Editing a nanobody against a DUF6922 domain-containing protein

The target is a DUF6922 domain-containing protein from the Patescibacteria group, or possibly one domain of it: MQQKKIPQKLQSVLWSSGVRKLNSERDKNYIIHQILSYGGLDEILWLFEKYGASQIIKTFTTTAFKDYRKARFYFVKNILLNLEDRDMSELLYVKNIPRDIRP

The starting binder is a nanobody (VHH): EVQLLESGGGEVQPGGSLRLSCAASGFPFGDYTMHWYRQAPGKQREWVSTIFLSSTTFYASSVKGRFTISRDNAKNTLYLQMSSLRAEDTAVYYCAKASVDDDDLGVSMYWGQGTLVTVKP

The site is largely helical. Target residues Leu41, Ile44, Leu45 and Phe48 form a hydrophobic patch facing the nanobody's second binding loop, CDR2. CDR1 lies along target Phe48, Glu49 and Gly52 through Ser54, while CDR3 meets Lys4, Trp46, Glu49 and Lys50. Numbering is sequential along each chain and follows no antibody scheme.

Every structure and outcome here is computed, and none is measured. Each mutant makes one edit to the running best, initially the starting nanobody, and is compared with it. An edit is carried forward only where stated.

1. Q: Binder Phe52, in CDR2, rests against target Leu41, Ile44, Leu45 and Phe48. What does F52Y do? A: Predicted binding is weaker. The mutant cannot be placed reliably on the target, so its contacts are unknown. Tyrosine adds only a hydroxyl, which may be costly to bury among hydrophobic side chains.

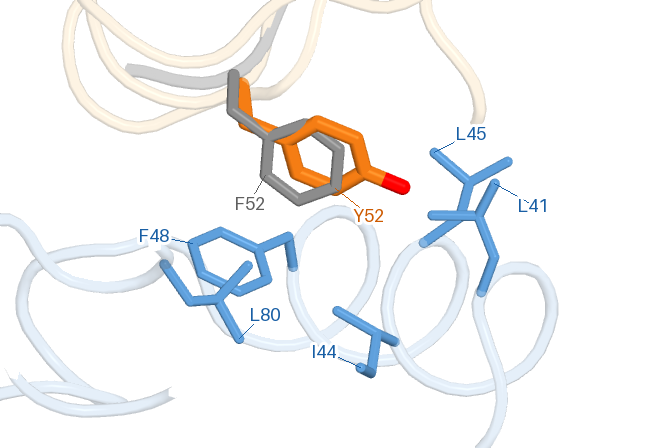
F52Y, with the old side chain in gray, the new one in orange, and target Leu41, Ile44, Leu45, Phe48 and Leu80 in blue. These views use one predicted model apiece and draw its polar contacts as dashes; the discussion ignores those that don't recur across predictions.

2. Q: Next door, binder Leu53 contacts target Phe48, Ala53 and Leu81. How does L53P fare? A: Predicted affinity increases greatly, and this mutant becomes the running best. Proline keeps Phe48 and Ala53 but gives up Leu81. Nearby, binder Thr33 gains target Leu45, binder Phe52 gains Leu80, and binder Ser54 hydrogen-bonds to the backbone of Ile79. Proline restricts the backbone, so it may hold CDR2 in a shape that seats its neighbors better.

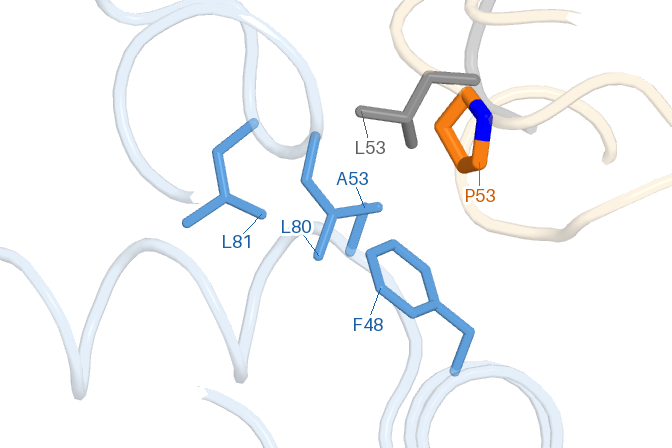
L53P beside target Phe48, Ala53, Leu80 and Leu81.

3. Q: In CDR1, binder Tyr32 lies against target Glu49 and Gly52. What is the effect of Y32H? A: The edit is predicted to impair binding. Histidine only grazes Phe48 and Glu49, suggesting that in this design the smaller ring covers the surface less well.

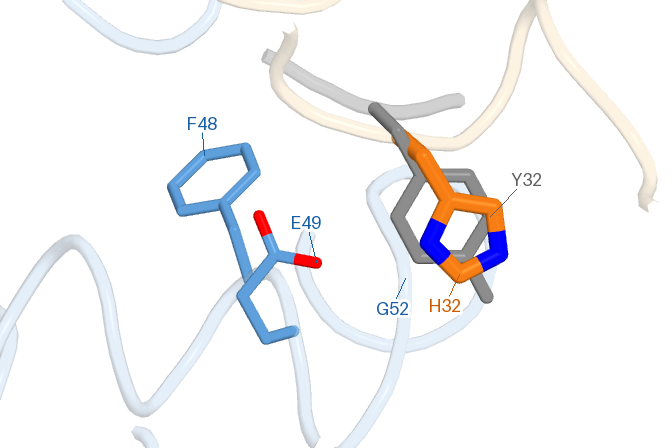
Y32H with target Phe48, Glu49 and Gly52.

4. Q: Binder Val107, in CDR3, just brushes target Trp46. What happens with V107L? A: Predicted binding is much weaker, even though leucine sits against both Trp46 and Glu49. The contacts do not explain the loss, and they show that touching more of the target need not help.

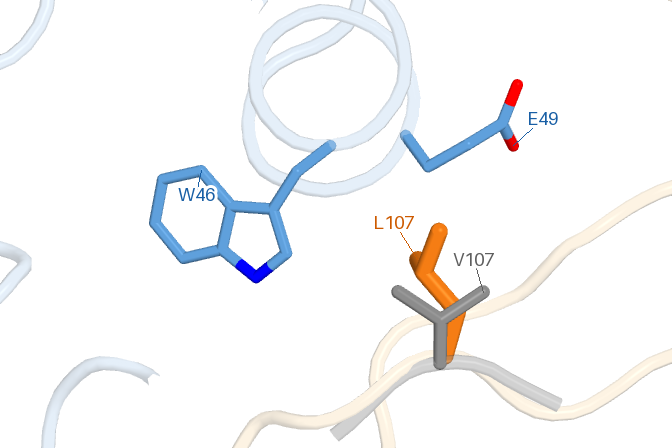
V107L next to target Trp46 and Glu49.

5. Q: Binder Ala98, at the base of CDR3, touches target Glu49. What does A98R change? A: It is computed to be favorable, and Arg98 joins Pro53 in the running best. Arginine keeps the contact with Glu49 and adds a salt bridge. Giving this acidic side chain a positive partner is the likely source of the gain.

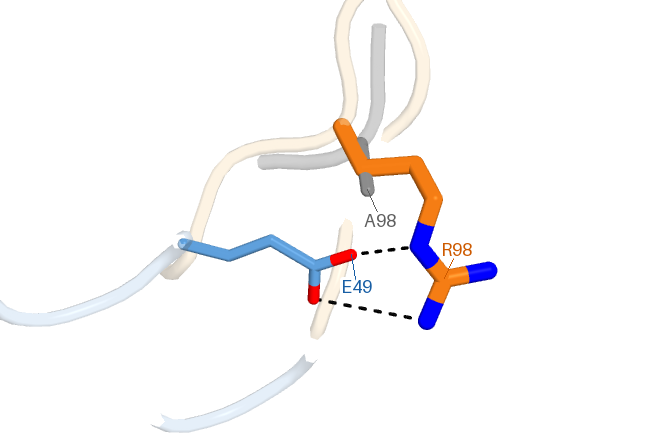
A98R and target Glu49.

6. Q: In the running best, CDR3 residue Leu105 lies along target Lys4, Lys5 and Ile6. What follows from L105E? A: Predicted affinity decreases. Glutamate sits farther along the same target loop, touching Pro7 and Gln8 and hydrogen-bonding to the Gln8 backbone. That bond may not repay the loss of leucine's nonpolar packing.

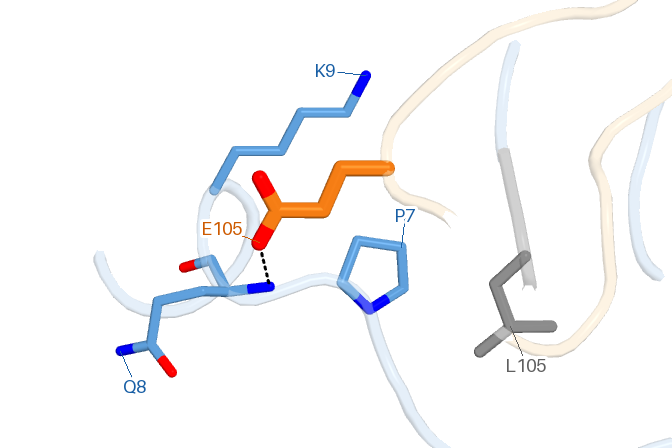
L105E with target Pro7, Gln8 and Lys9, the old binder laid onto the new pose.

7. Q: Binder Arg98 forms a salt bridge with target Glu49. How does R98E compare? A: Predicted binding is far weaker, and no dependable bound arrangement emerges. The edit would put two negative charges side by side. The order at this position, arginine above alanine above glutamate, fits a preference for a charge opposite to that of Glu49.

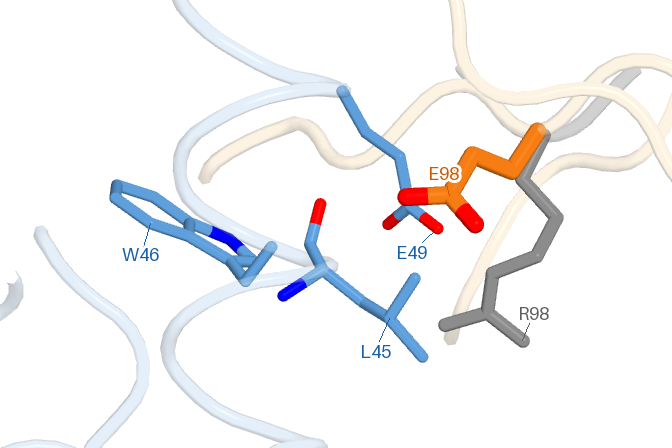
R98E laid onto the earlier design's pose, with target Leu45, Trp46 and Glu49.

8. Q: Binder Phe58, in CDR2, leans on target Leu41. What comes of F58W? A: The edit is computed to be unfavorable. Tryptophan still meets Leu41, but binder Phe52 loses its own contact there. Binder Leu105 gains packing and a backbone hydrogen bond with target Trp46, apparently too little to compensate. The larger ring may disturb how the two aromatic residues share Leu41.

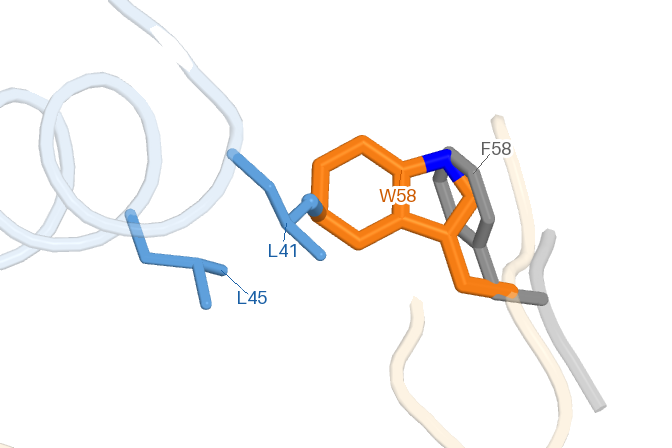
F58W near target Leu41 and Leu45.

9. Q: Binder Phe52 now spans target Leu41, Ile44, Leu45, Phe48 and Leu80. What does F52V do? A: Predicted affinity decreases sharply, and the mutant's position on the target is uncertain. Valine is hydrophobic too, but probably too short to cover this patch.

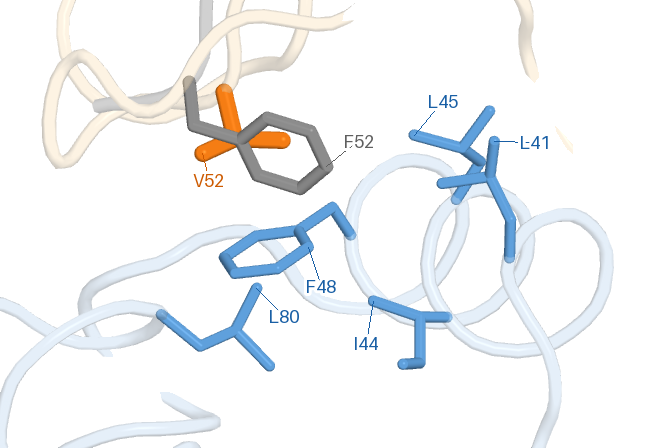
F52V among target Leu41, Ile44, Leu45, Phe48 and Leu80.

10. Q: Binder Thr56, in CDR2, hydrogen-bonds to the backbone of target Ile79. How does T56L fare? A: It is predicted to improve binding, and Leu56 is carried forward with Pro53 and Arg98. Leucine trades the hydrogen bond for packing against target Phe75 and Ile79, while binder Leu105 loosens from target Lys5. Covering these nonpolar side chains is plausibly worth more than a bond that water can also supply.

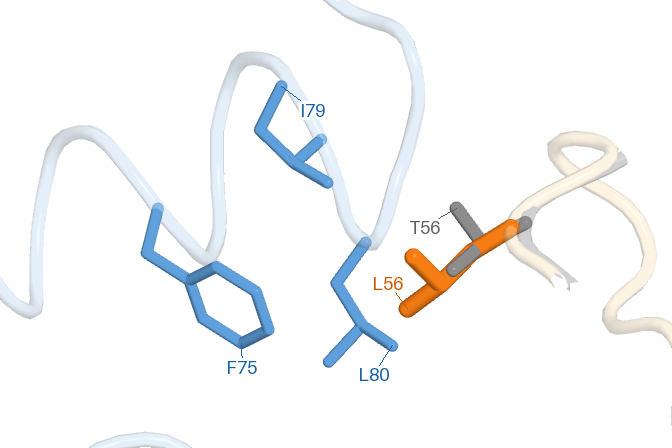
T56L alongside target Phe75, Ile79 and Leu80.

11. Q: Binder Leu105 now only skims target Lys5, Ile6 and Pro7. What is the effect of L105F? A: Predicted binding is about the same, so leucine stays. Phenylalanine settles against Ile6 and Pro7. Either nonpolar side chain seems acceptable beside this loop, where closer packing appears to add little.

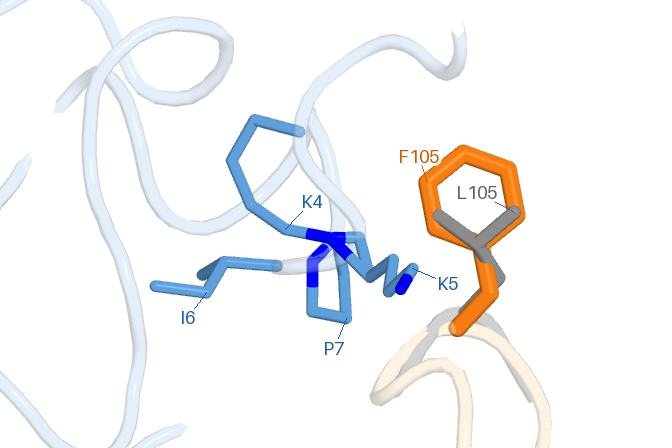
L105F with target Lys4, Lys5, Ile6 and Pro7.

12. Q: Binder Asp102, in CDR3, has only a glancing contact with target Lys4 in the running best. What happens with D102E? A: Predicted affinity is essentially unchanged. Glutamate finds no steady partner, and binder Asp104 loses its packing against target Lys50. Lengthening a side chain that is hardly engaged, while keeping its charge, probably matters little.

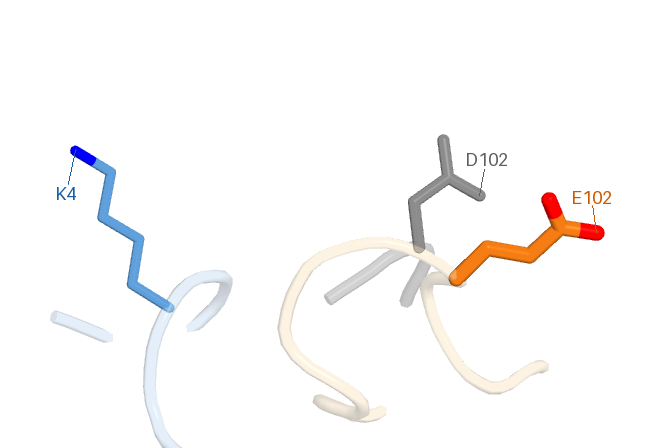
D102E and target Lys4.

13. Q: Binder Pro53 sits against target Phe48 and Ala53. What does the reversal P53L do in the present design? A: Predicted binding is weaker, and proline stays. Leucine regains target Leu81, but binder Ser54 loses its hydrogen bonds to the backbones of Ile79 and Leu80. This supports the idea that proline works by positioning the loop around it.

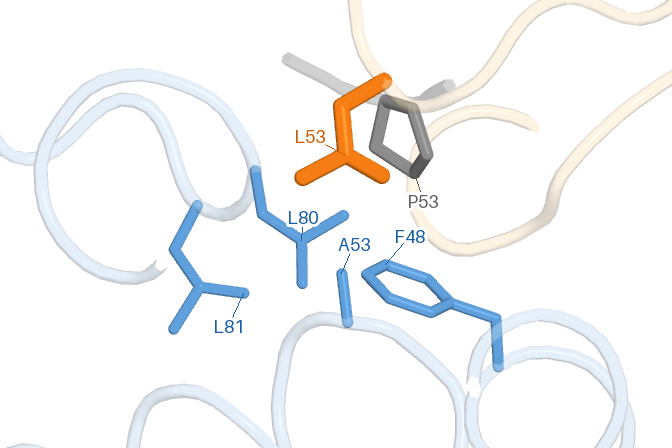
P53L beside target Phe48, Ala53, Leu80 and Leu81.

14. Q: Binder Thr33, in CDR1, contacts target Leu45 and Phe48. How does T33V compare? A: The edit is computed to be neutral and is not kept. Valine holds both contacts, and binder Leu105 picks up target Lys5. Threonine and valine are nearly the same shape, so shape likely counts for more here than the hydroxyl.

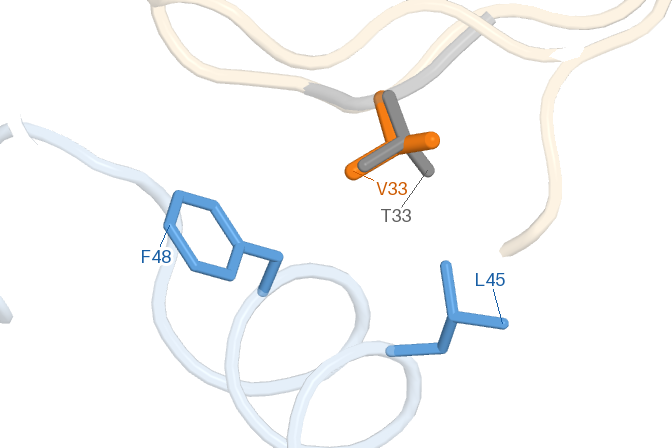
T33V next to target Leu45 and Phe48.

15. Q: Binder Tyr32 now touches target Phe48, Glu49 and Gly52. What does Y32H do with Arg98 and Leu56 in place? A: Predicted affinity holds about level, and tyrosine stays. Histidine lies against Glu49 and hydrogen-bonds to it, and binder Arg98 gains target Leu45. Meanwhile, binder Val100 loses Trp46, and binder Asp104 loses its bond to Ser24 and its packing against Lys50. These shifts may cancel out. The contrast with mutant 3 suggests that an edit's cost depends on the surrounding design.

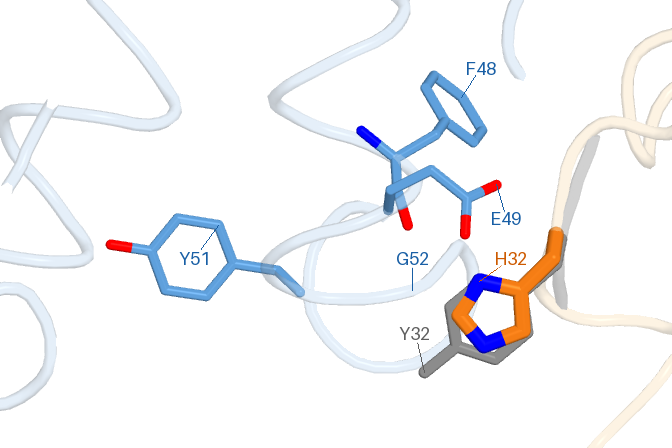
Y32H with target Phe48, Glu49, Tyr51 and Gly52.

16. Q: Binder Phe52 still covers target Leu41, Ile44, Leu45, Phe48 and Leu80. What follows from F52L? A: It is predicted to impair binding severely. Leucine makes only faint contact with Leu45, Phe48 and Leu80. Binder Thr33 also loses target Phe48, binder Leu56 loses Phe75, and binder Asp104 loses its bond to Ser24. The broad, flat ring seems to help seat the rest of the interface.

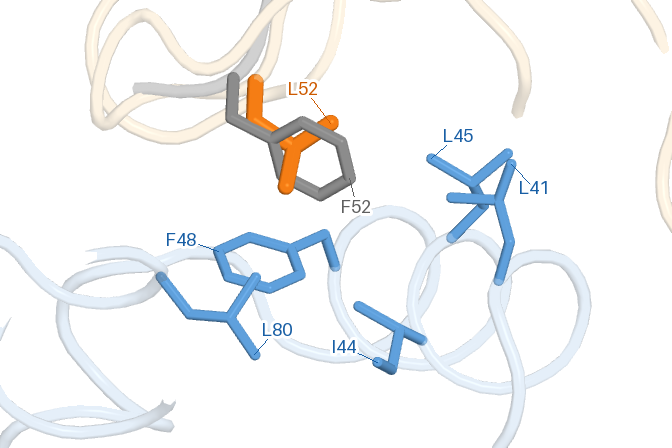
F52L among target Leu41, Ile44, Leu45, Phe48 and Leu80.

17. Q: Binder Asp31, in CDR1, lies against target Gly52, Ala53 and Ser54. It hydrogen-bonds to that serine's backbone and side chain, and its own backbone bonds to that of Ala53. What does D31T change? A: Predicted affinity decreases greatly. Only the bond between backbones survives. Aspartate's carboxylate is well suited to accepting hydrogen bonds at the start of a helix, a role that neutral threonine probably cannot fill here.

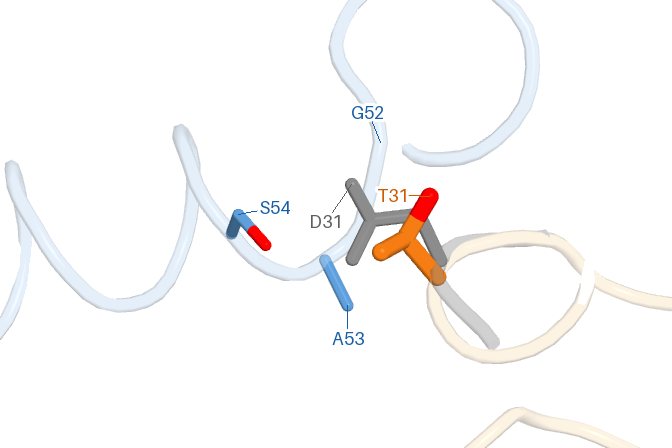
D31T near target Gly52, Ala53 and Ser54.

18. Q: Binder Asp102 remains in light contact with target Lys4. How does D102G fare? A: Predicted binding hardly changes, and aspartate stays. Glycine merely brushes target Gln2. Together with D102E, this suggests that the side chain contributes little in this design.

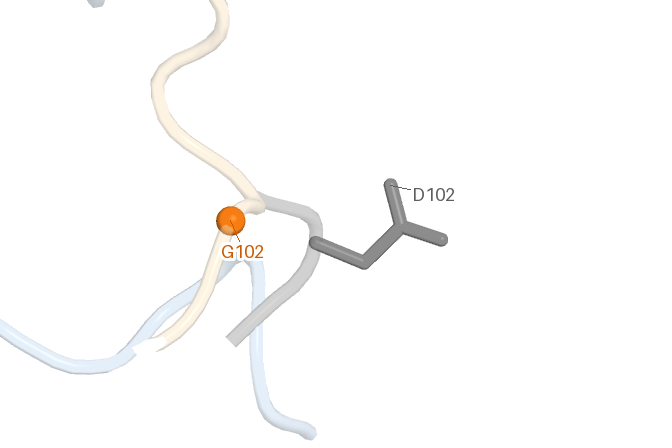
D102G, with the old binder laid onto the new pose and no target residue close enough to draw.

19. Q: What happens when F52I replaces the binder ring that meets target Leu41, Ile44, Leu45, Phe48 and Leu80? A: The edit is computed to be strongly unfavorable. Isoleucine retains only Phe48. Binder Thr33 loses target Leu45 and Phe48, and binder Leu56 loses Phe75. In CDR3, Asp102 gains a salt bridge to target Lys50 and Leu105 gains Ile6, without making up the difference. Like valine and leucine, isoleucine seems to lack the shape this patch needs.

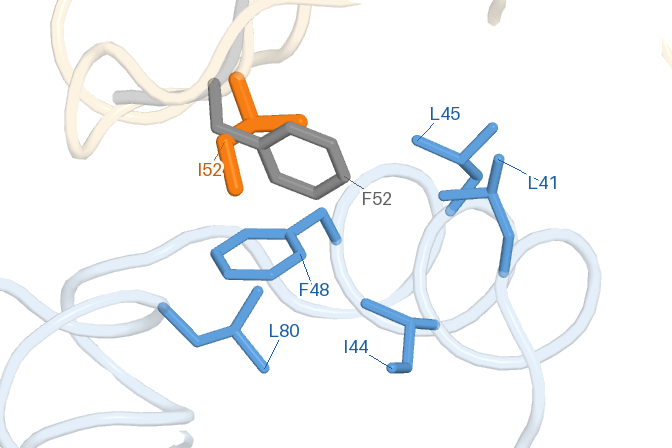
F52I with target Leu41, Ile44, Leu45, Phe48 and Leu80.

The best design overall is mutant 10, which carries L53P+T56L+A98R. Its predicted binding is much stronger than that of the starting nanobody, and its interface is modelled with confidence.

Its sequence is: EVQLLESGGGEVQPGGSLRLSCAASGFPFGDYTMHWYRQAPGKQREWVSTIFPSSLTFYASSVKGRFTISRDNAKNTLYLQMSSLRAEDTAVYYCAKRSVDDDDLGVSMYWGQGTLVTVKP

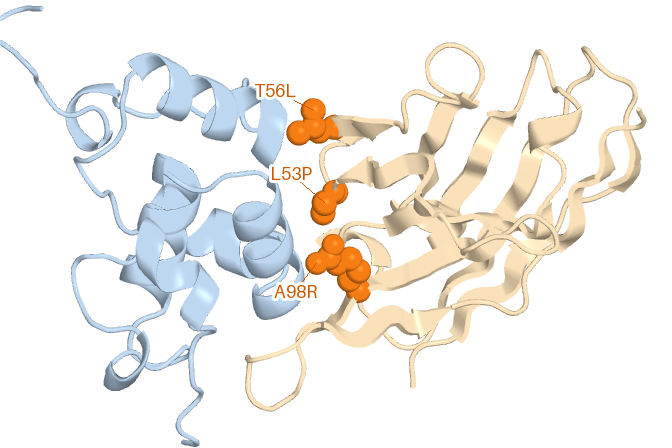
The whole final complex, with the target in pale blue, the binder in pale orange and the side chains of L53P+T56L+A98R as orange spheres.

What this target wants from a binder, according to the predictions, begins with a close fit to its hydrophobic patch. Binder Phe52 is central, and it outranks tyrosine, valine, leucine and isoleucine. Around it, the predictions favor proline at 53, which appears to line up binder Ser54 with the target backbone, and leucine at 56 to reach target Phe75 and Ile79. Phenylalanine is preferred to tryptophan at 58, and either threonine or valine serves at 33.

Beside the patch, the predictions favor matched polar partners: binder Asp31 to hydrogen-bond with target Ala53 and Ser54, and binder Arg98 to pair with target Glu49. Tyrosine is the safer choice at binder position 32, since histidine at best equals it. Position 102 tolerates aspartate, glutamate or glycine, and 105 accepts leucine or phenylalanine.

The predictions argue against replacing binder Phe52, losing the carboxylate at 31, placing glutamate at 98 or 105, or enlarging Val107 to leucine. They favor a nanobody whose CDR2 fits the nonpolar surface closely, flanked by hydrogen bonds from CDR1 and a positive charge facing target Glu49.